Single and combined edits to a minibinder against an OmpR/PhoB-type domain

The target is an OmpR/PhoB-type domain-containing protein from Hyphomicrobiales.

Target sequence: MQDETLINGLLAKREELMRENAELRERMAVLANDIEAIDRVLDTCGFKGELDGKTPRQARIVLFYRNELRQYLLAELRKAGRPLTSRELACLVCQCEGKDAKDRRLLSDVTRRVGCALRKMRAGRVVEGERTSAGQVWRLSV

Starting binder sequence: GNYEFNEDEYYELLPQFSEIIADELELSEGIEEYYHDRALNYPSQELYNLLVDFAERSEEEGSLEFYREAFEGFKEILEKQ

Modelled complex:
Amino acid sequence: MQDETLINGLLAKREELMRENAELRERMAVLANDIEAIDRVLDTCGFKGELDGKTPRQARIVLFYRNELRQYLLAELRKAGRPLTSRELACLVCQCEGKDAKDRRLLSDVTRRVGCALRKMRAGRVVEGERTSAGQVWRLSV
Amino acid sequence: GNYEFNEDEYYELLPQFSEIIADELELSEGIEEYYHDRALNYPSQELYNLLVDFAERSEEEGSLEFYREAFEGFKEILEKQ
Repeated sequence: MQDETLINGLLAKREELMRENAELRERMAVLANDIEAIDRVLDTCGFKGELDGKTPRQARIVLFYRNELRQYLLAELRKAGRPLTSRELACLVCQCEGKDAKDRRLLSDVTRRVGCALRKMRAGRVVEGERTSAGQVWRLSV
Repeated sequence: GNYEFNEDEYYELLPQFSEIIADELELSEGIEEYYHDRALNYPSQELYNLLVDFAERSEEEGSLEFYREAFEGFKEILEKQ
């Protein structure tokens, strides 16, 4: 009885911390995007000085933290009407978020994250994957 | 191997490798992310050679042992850097 109460309390606290962690990660993504936008404006204004500090390069895709990626990927697969690779879907995600899909490092990271989400959706039988020479192609389950 | 380094191809092949390896070896999301991020930030000729070789061989020679060996080689190269 006393151990059950403690366990339940720990589980509740764990859930609270997981929610807070997710919120902080979303905030970090927004901040990274804001810094990038400021840097673009500085460049447009002709600022040529050194920018101190590292520009955040991770997690600039807000979709990954708002639990909206699954719905987005399903909508794009439905709209395309044909199988799409993880890379093709990643390009669409970048475009949706106003990011440059020619940023090779960003696209590589987004492709991995999209692939991870698609594998989870395949486990749930929502999509099907097939390996090709261009990588995995994905389609909606029938 | 003897592949001439191509930066664009490197960043195309890296997530393909990560996707396949994570799927076939059932890697946790944390492990997949860790090694992908390391390779993303520290490209090298050796990693590129491995990625190209993997891409050329995986469909015909794919086996659990092949994937394990590829991942171990991938990790080993990253440890040297």

All structures here are modeled, and every effect on binding is a prediction drawn from them rather than a measurement.

The first candidate, D8T, is predicted to leave binding essentially unchanged. In the binder's first helix, D8 forms a salt bridge with target R104, whereas threonine hydrogen-bonds to that arginine and rests against it. The neutral contact appears to be a fair substitute for the charged one, and the starting design remains the parent.

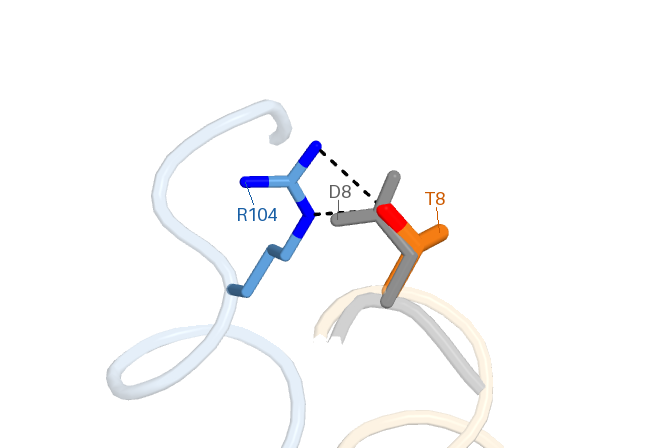
D8T beside target R104, with the old side chain in gray, the new one in orange and target residues in blue. Here and below, any dashes link polar atoms that lie close in one sampled model; some don't hold up in repeat predictions, and the text doesn't count them.

E59I, in the third helix, is expected to enhance affinity. The glutamate only grazes target R131, T132 and S133, while isoleucine settles against T132. A branched hydrocarbon probably suits this loop better than a carboxylate that is costly to strip of water and has no firm partner. This candidate becomes the parent.

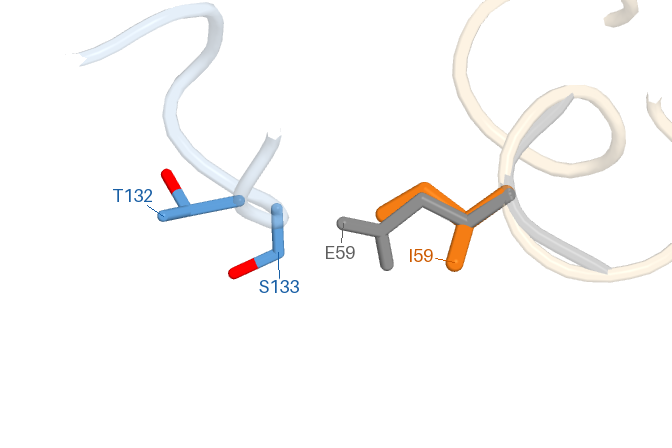
E59I near target T132 and S133, with the old binder superimposed on the new pose.

For G1S/H36Y/L40F, the predicted effect is positive. Binder residue 1 makes no lasting contact in either form. In the second helix, H36 already hydrogen-bonds to target S108, but Y36 bonds to both S108 and D109, including their backbone, while staying against R112. F40 extends across target R57, R105 and D109, and binder D37 gains a salt bridge with R57. The larger rings plausibly fill this surface more completely, although this candidate alone cannot divide the credit. All three edits are carried forward.

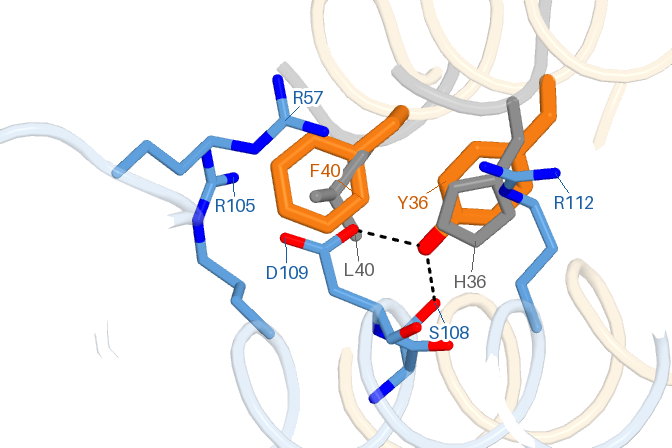
H36Y and L40F with target R57, R105, S108, D109 and R112.

D23M/E32D/N41S is predicted to impair binding severely. In the parent, D23 of the first helix forms salt bridges with target R122 and R131, E32 of the second helix pairs with target R112 and R119, and N41 lies at the fringe. The candidate cannot be placed reliably on the target, so its contacts are unknown. Removing one carboxylate and shortening another may weaken the hold on these arginines. The parent is retained.

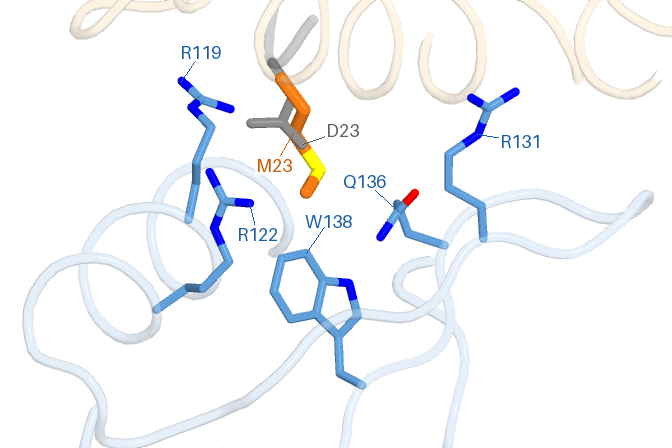
D23M with target R119, R122, R131, Q136 and W138.

D23Y/E29L/Y36K is expected to reduce affinity sharply, and its binding mode is also uncertain. The edits remove the charge that D23 offers to target R122 and R131, and the charge that E29 offers to target K120. They also replace the hydrogen-bonding ring of Y36 with a cation near target R112. Any of these could be harmful on so basic a surface, and none is kept.

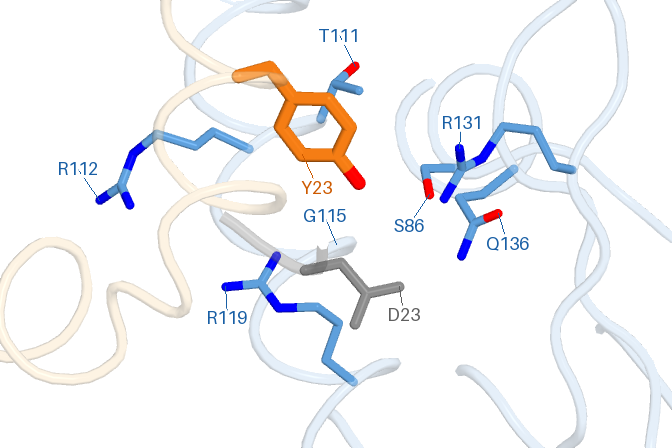
D23Y, overlaid on the parent's pose, among target residues including R112, R119, R131 and Q136.

The reversion F40L has a strongly negative predicted effect. Leucine still touches target R105 and D109 but does not reach R57. Binder D37 loses its salt bridge with R57 and sits close to the like charge of target D109, while the Y36 bond to D109 and the E33 bridge to target R112 both disappear. At least alongside Y36, the phenyl ring therefore matters, perhaps because it steadies its neighbors. F40 stays.

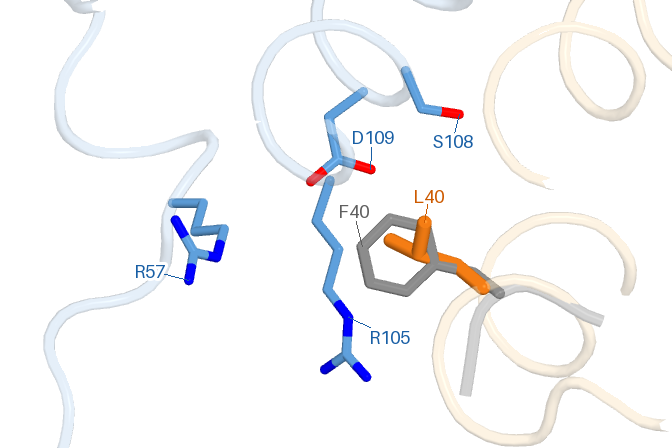
F40L with target R57, R105, S108 and D109.

F40W is likewise predicted to diminish binding greatly. Tryptophan hydrogen-bonds to the backbone of target R105 but gives up the contacts that phenylalanine makes with R57 and D109. The same Y36 and E33 interactions are lost as with leucine, and binder D37 again approaches target D109. The site seems to need a particular shape that extra bulk cannot supply, and the edit is dropped.

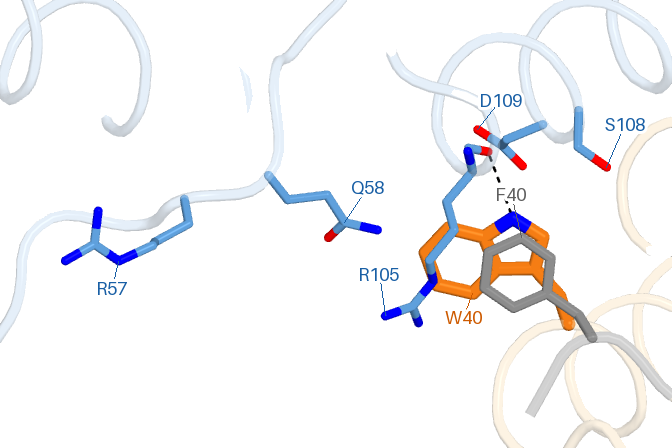
F40W with target R57, Q58, R105, S108 and D109.

D37E/F40Y/Y67L is expected to reduce affinity. Y40 preserves the contacts of F40, and E37 keeps the salt bridge with target R57 but comes near the negative D109. Position 67, in the fourth helix, only brushes target R131 in either form, yet binder D23 and E24 both lose their bridges to that arginine. New hydrogen bonds to target Q136 and R131 apparently do not compensate. No single edit can be blamed, and the parent stands.

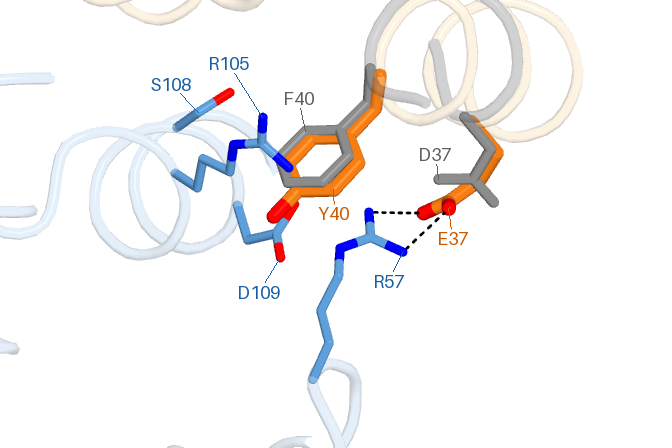
F40Y and D37E with target R57, R105, S108 and D109.

The predicted effect of Y11M/E19Q/E32R is strongly negative, with no dependable model of the complex. In the parent's first helix, Y11 lies across target R104, R105 and S108, and E19 hydrogen-bonds to target S86 and W138. The candidate removes that ring, neutralizes E19 and puts a positive charge where E32 pairs with target R112 and R119. Repulsion is a likely contributor, though it is not tested separately. The edits are discarded.

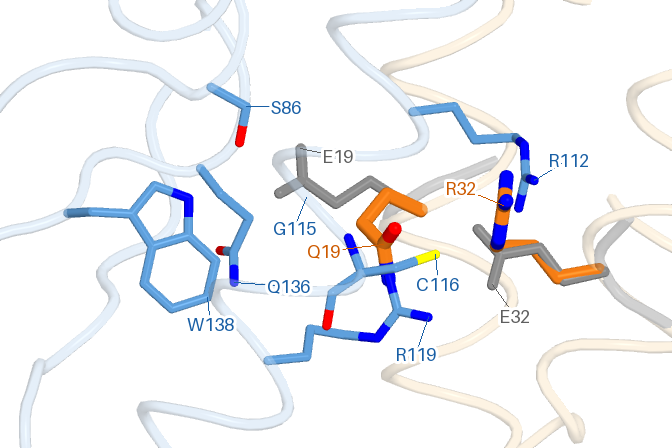
E19Q and E32R, overlaid on the parent's pose, with target residues including S86, R112, R119 and W138.

E33D, a conservative edit in the second helix, is predicted to impair binding. Glutamate both pairs with target R112 and lies along its side chain, whereas aspartate keeps only the salt bridge. The extra methylene seems to provide useful surface contact, so E33 is retained.

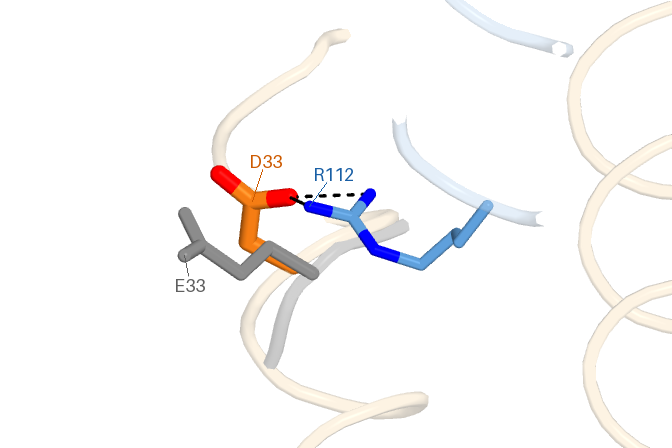
E33D beside target R112.

F40K is predicted to diminish binding. Lysine forms a salt bridge with target D109 but abandons R57 and R105, and binder D37 loses its bridge to R57. The loss is smaller than with leucine or tryptophan, perhaps because the new ion pair partly offsets the missing ring. The parent keeps phenylalanine.

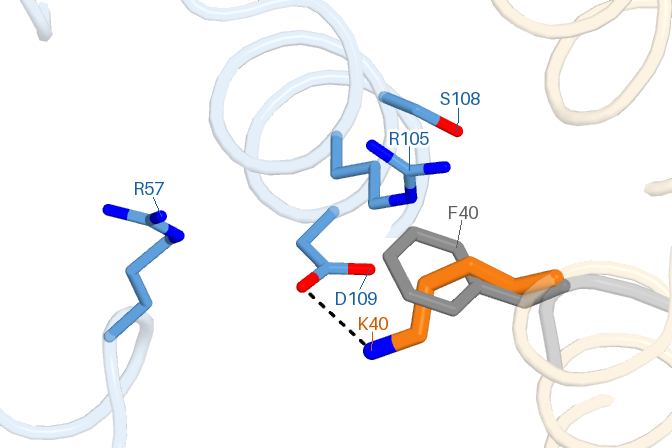
F40K with target R57, R105, S108 and D109.

With D23E/E32R/Y67F, affinity is expected to fall steeply, and the model settles on no trustworthy arrangement. E23 retains the charge facing target R122 and R131 but lengthens the side chain, and F67 removes a hydroxyl at the edge of the interface. E32R again turns a partner of target R112 and R119 into a like charge. Its recurrence makes it a suspect without proving it responsible, and the candidate is set aside.

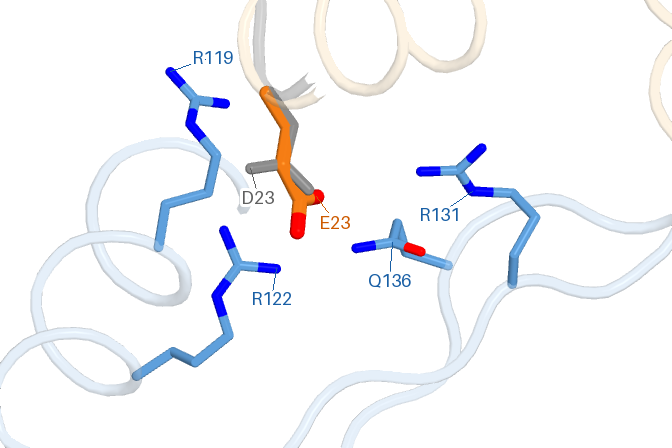
D23E, overlaid on the parent's pose, with target R119, R122, R131 and Q136.

For Y11D/N41Q/S58A, the predicted effect is negative. D11 trades the tyrosine's broad contact with target R104, R105 and S108 for a salt bridge with R57 and a hydrogen bond from its own backbone to S108. Q41 engages target P56 and the backbone of R57, while position 58 remains out of contact. Meanwhile, binder D37 loses target R57, Y36 loses its bond to target D109, and F40 no longer rests on D109. The rearranged contacts seem a poorer fit, and the parent is unchanged.

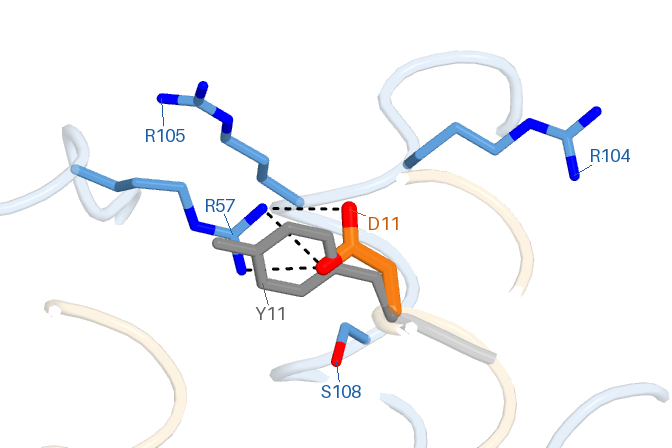
Y11D with target R57, R104, R105 and S108, with the old binder superimposed on the new pose.

I59V is expected to have a neutral effect on affinity. In the current parent, isoleucine lies against target R131 and T132, and valine instead meets T132 and S133. Either branched hydrophobic residue appears adequate here, and I59 stays.

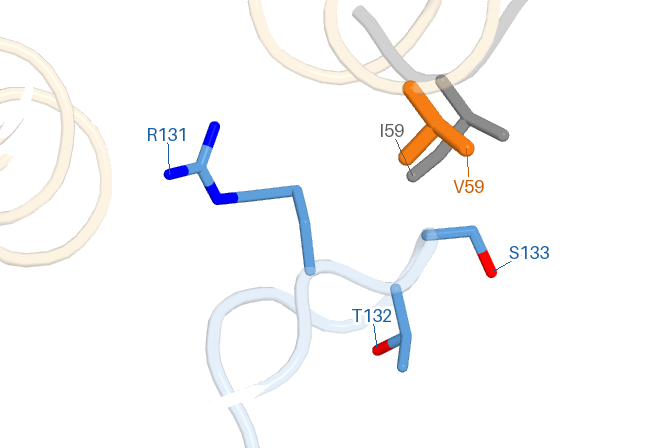
I59V with target R131, T132 and S133.

D8E/Y11F/F40K is predicted to impair binding markedly. E8 forms a salt bridge with target R104, and F11 keeps the tyrosine's packing but lacks its hydrogen bond to target R105. K40 again pairs with target D109, while binder D37 and E33 lose their bridges to target R57 and R112. The result is worse than for F40K alone, which suggests an added cost from the first-helix edits without showing which is responsible. None is adopted.

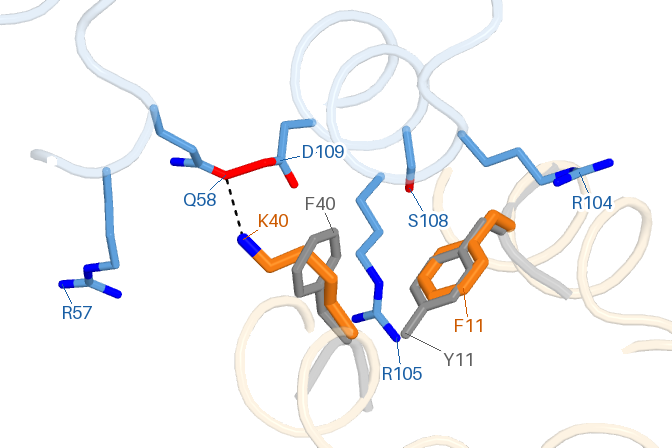
Y11F and F40K with target R57, Q58, R104, R105, S108 and D109.

D23Y on its own is expected to reduce affinity greatly. Tyrosine rests against target R119 and R122 but cannot reproduce the aspartate's salt bridges with R122 and R131, and binder E33 also loses its bridge to target R112. Ring contact appears to be a poor replacement for a compact negative charge among these arginines. This edit could account for much of the earlier loss with D23Y/E29L/Y36K, and D23 is kept.

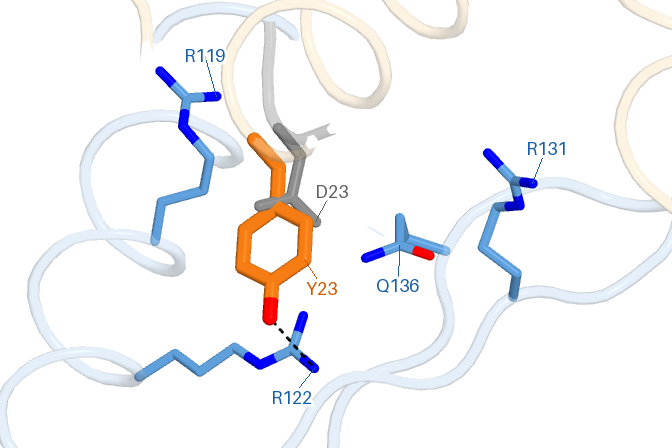
D23Y with target R119, R122, R131 and Q136.

S58Y, in the third helix, is predicted to boost binding. Serine makes no persistent contact, whereas tyrosine reaches target R131, lies against it and hydrogen-bonds to the backbone of T132 and G135. The ring probably bridges a gap that serine and alanine are too short to cross, delivering its hydroxyl to the loop beside binder I59. This candidate becomes the parent.

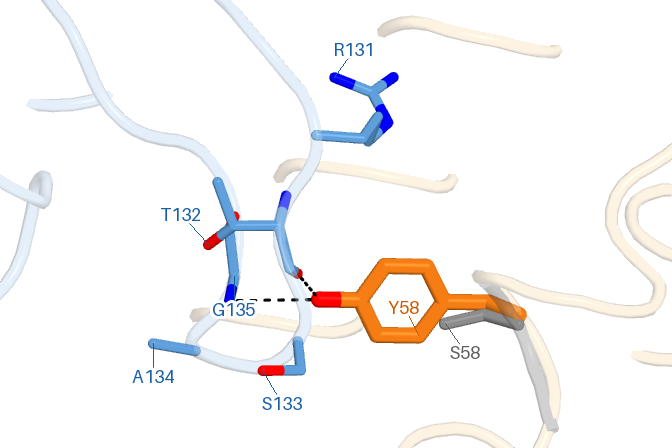
S58Y with target R131, T132, S133, A134 and G135.

E12L/D23E/E29R has a strongly negative predicted effect and yields no reliable bound structure. It removes the acidic E12 beside target R87, lengthens D23 between target R122 and R131, and reverses the charge of E29, the partner of target K120. Poorer charge complementarity is a reasonable inference, but the individual effects are unresolved. The parent is retained.

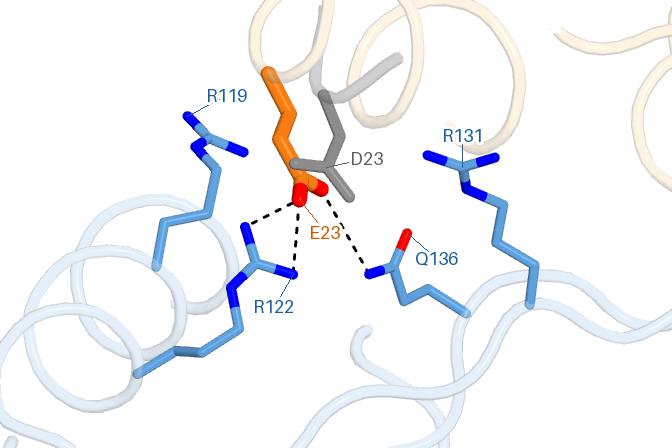
D23E with target R119, R122, R131 and Q136.

The best design overall is the S58Y candidate, which carries G1S/H36Y/L40F/S58Y/E59I. Its interface is modeled with confidence, and it is predicted to bind far better than the starting design.

Final binder sequence: SNYEFNEDEYYELLPQFSEIIADELELSEGIEEYYYDRAFNYPSQELYNLLVDFAERYIEEGSLEFYREAFEGFKEILEKQ

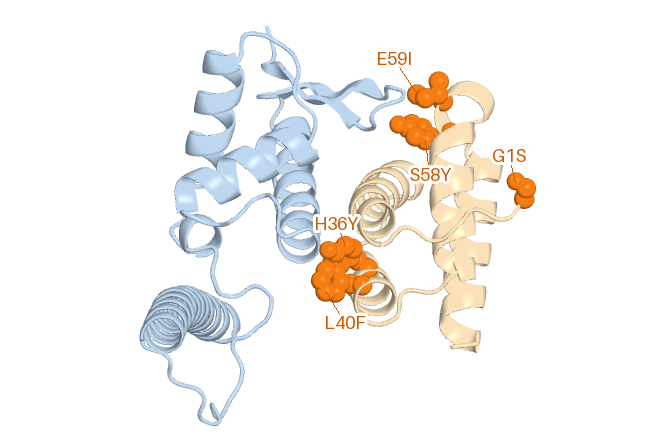
The final complex, with the target in pale blue, the binder in pale orange and the side chains that differ from the start as orange spheres.

The predictions favor a binder that meets this arginine-rich target with well-placed acids and closely fitting rings. Among the acids, the direct evidence supports aspartate at binder position 23, facing target R122 and R131, and the full length of glutamate at 33, along target R112. Binder E19, E24, E29, E32 and D37 supply further polar contacts, although their separate contributions are untested. Among the rings, phenylalanine is preferred at 40, across target R57, R105 and D109, next to a Y36 that bonds to target S108 and D109. Binder Y11 covers target R104, R105 and S108, and is replaced only in combinations that fare worse.

Around target R131 to G135, the models favor tyrosine at binder position 58 and isoleucine or valine at 59, while position 8 accepts aspartate or threonine. They argue against leucine, tryptophan or lysine at 40, tyrosine at 23 and a shorter acid at 33. With less certainty, because the evidence comes from combined edits, they also discourage positive charges at binder positions 29 and 32, which face the target's own basic side chains.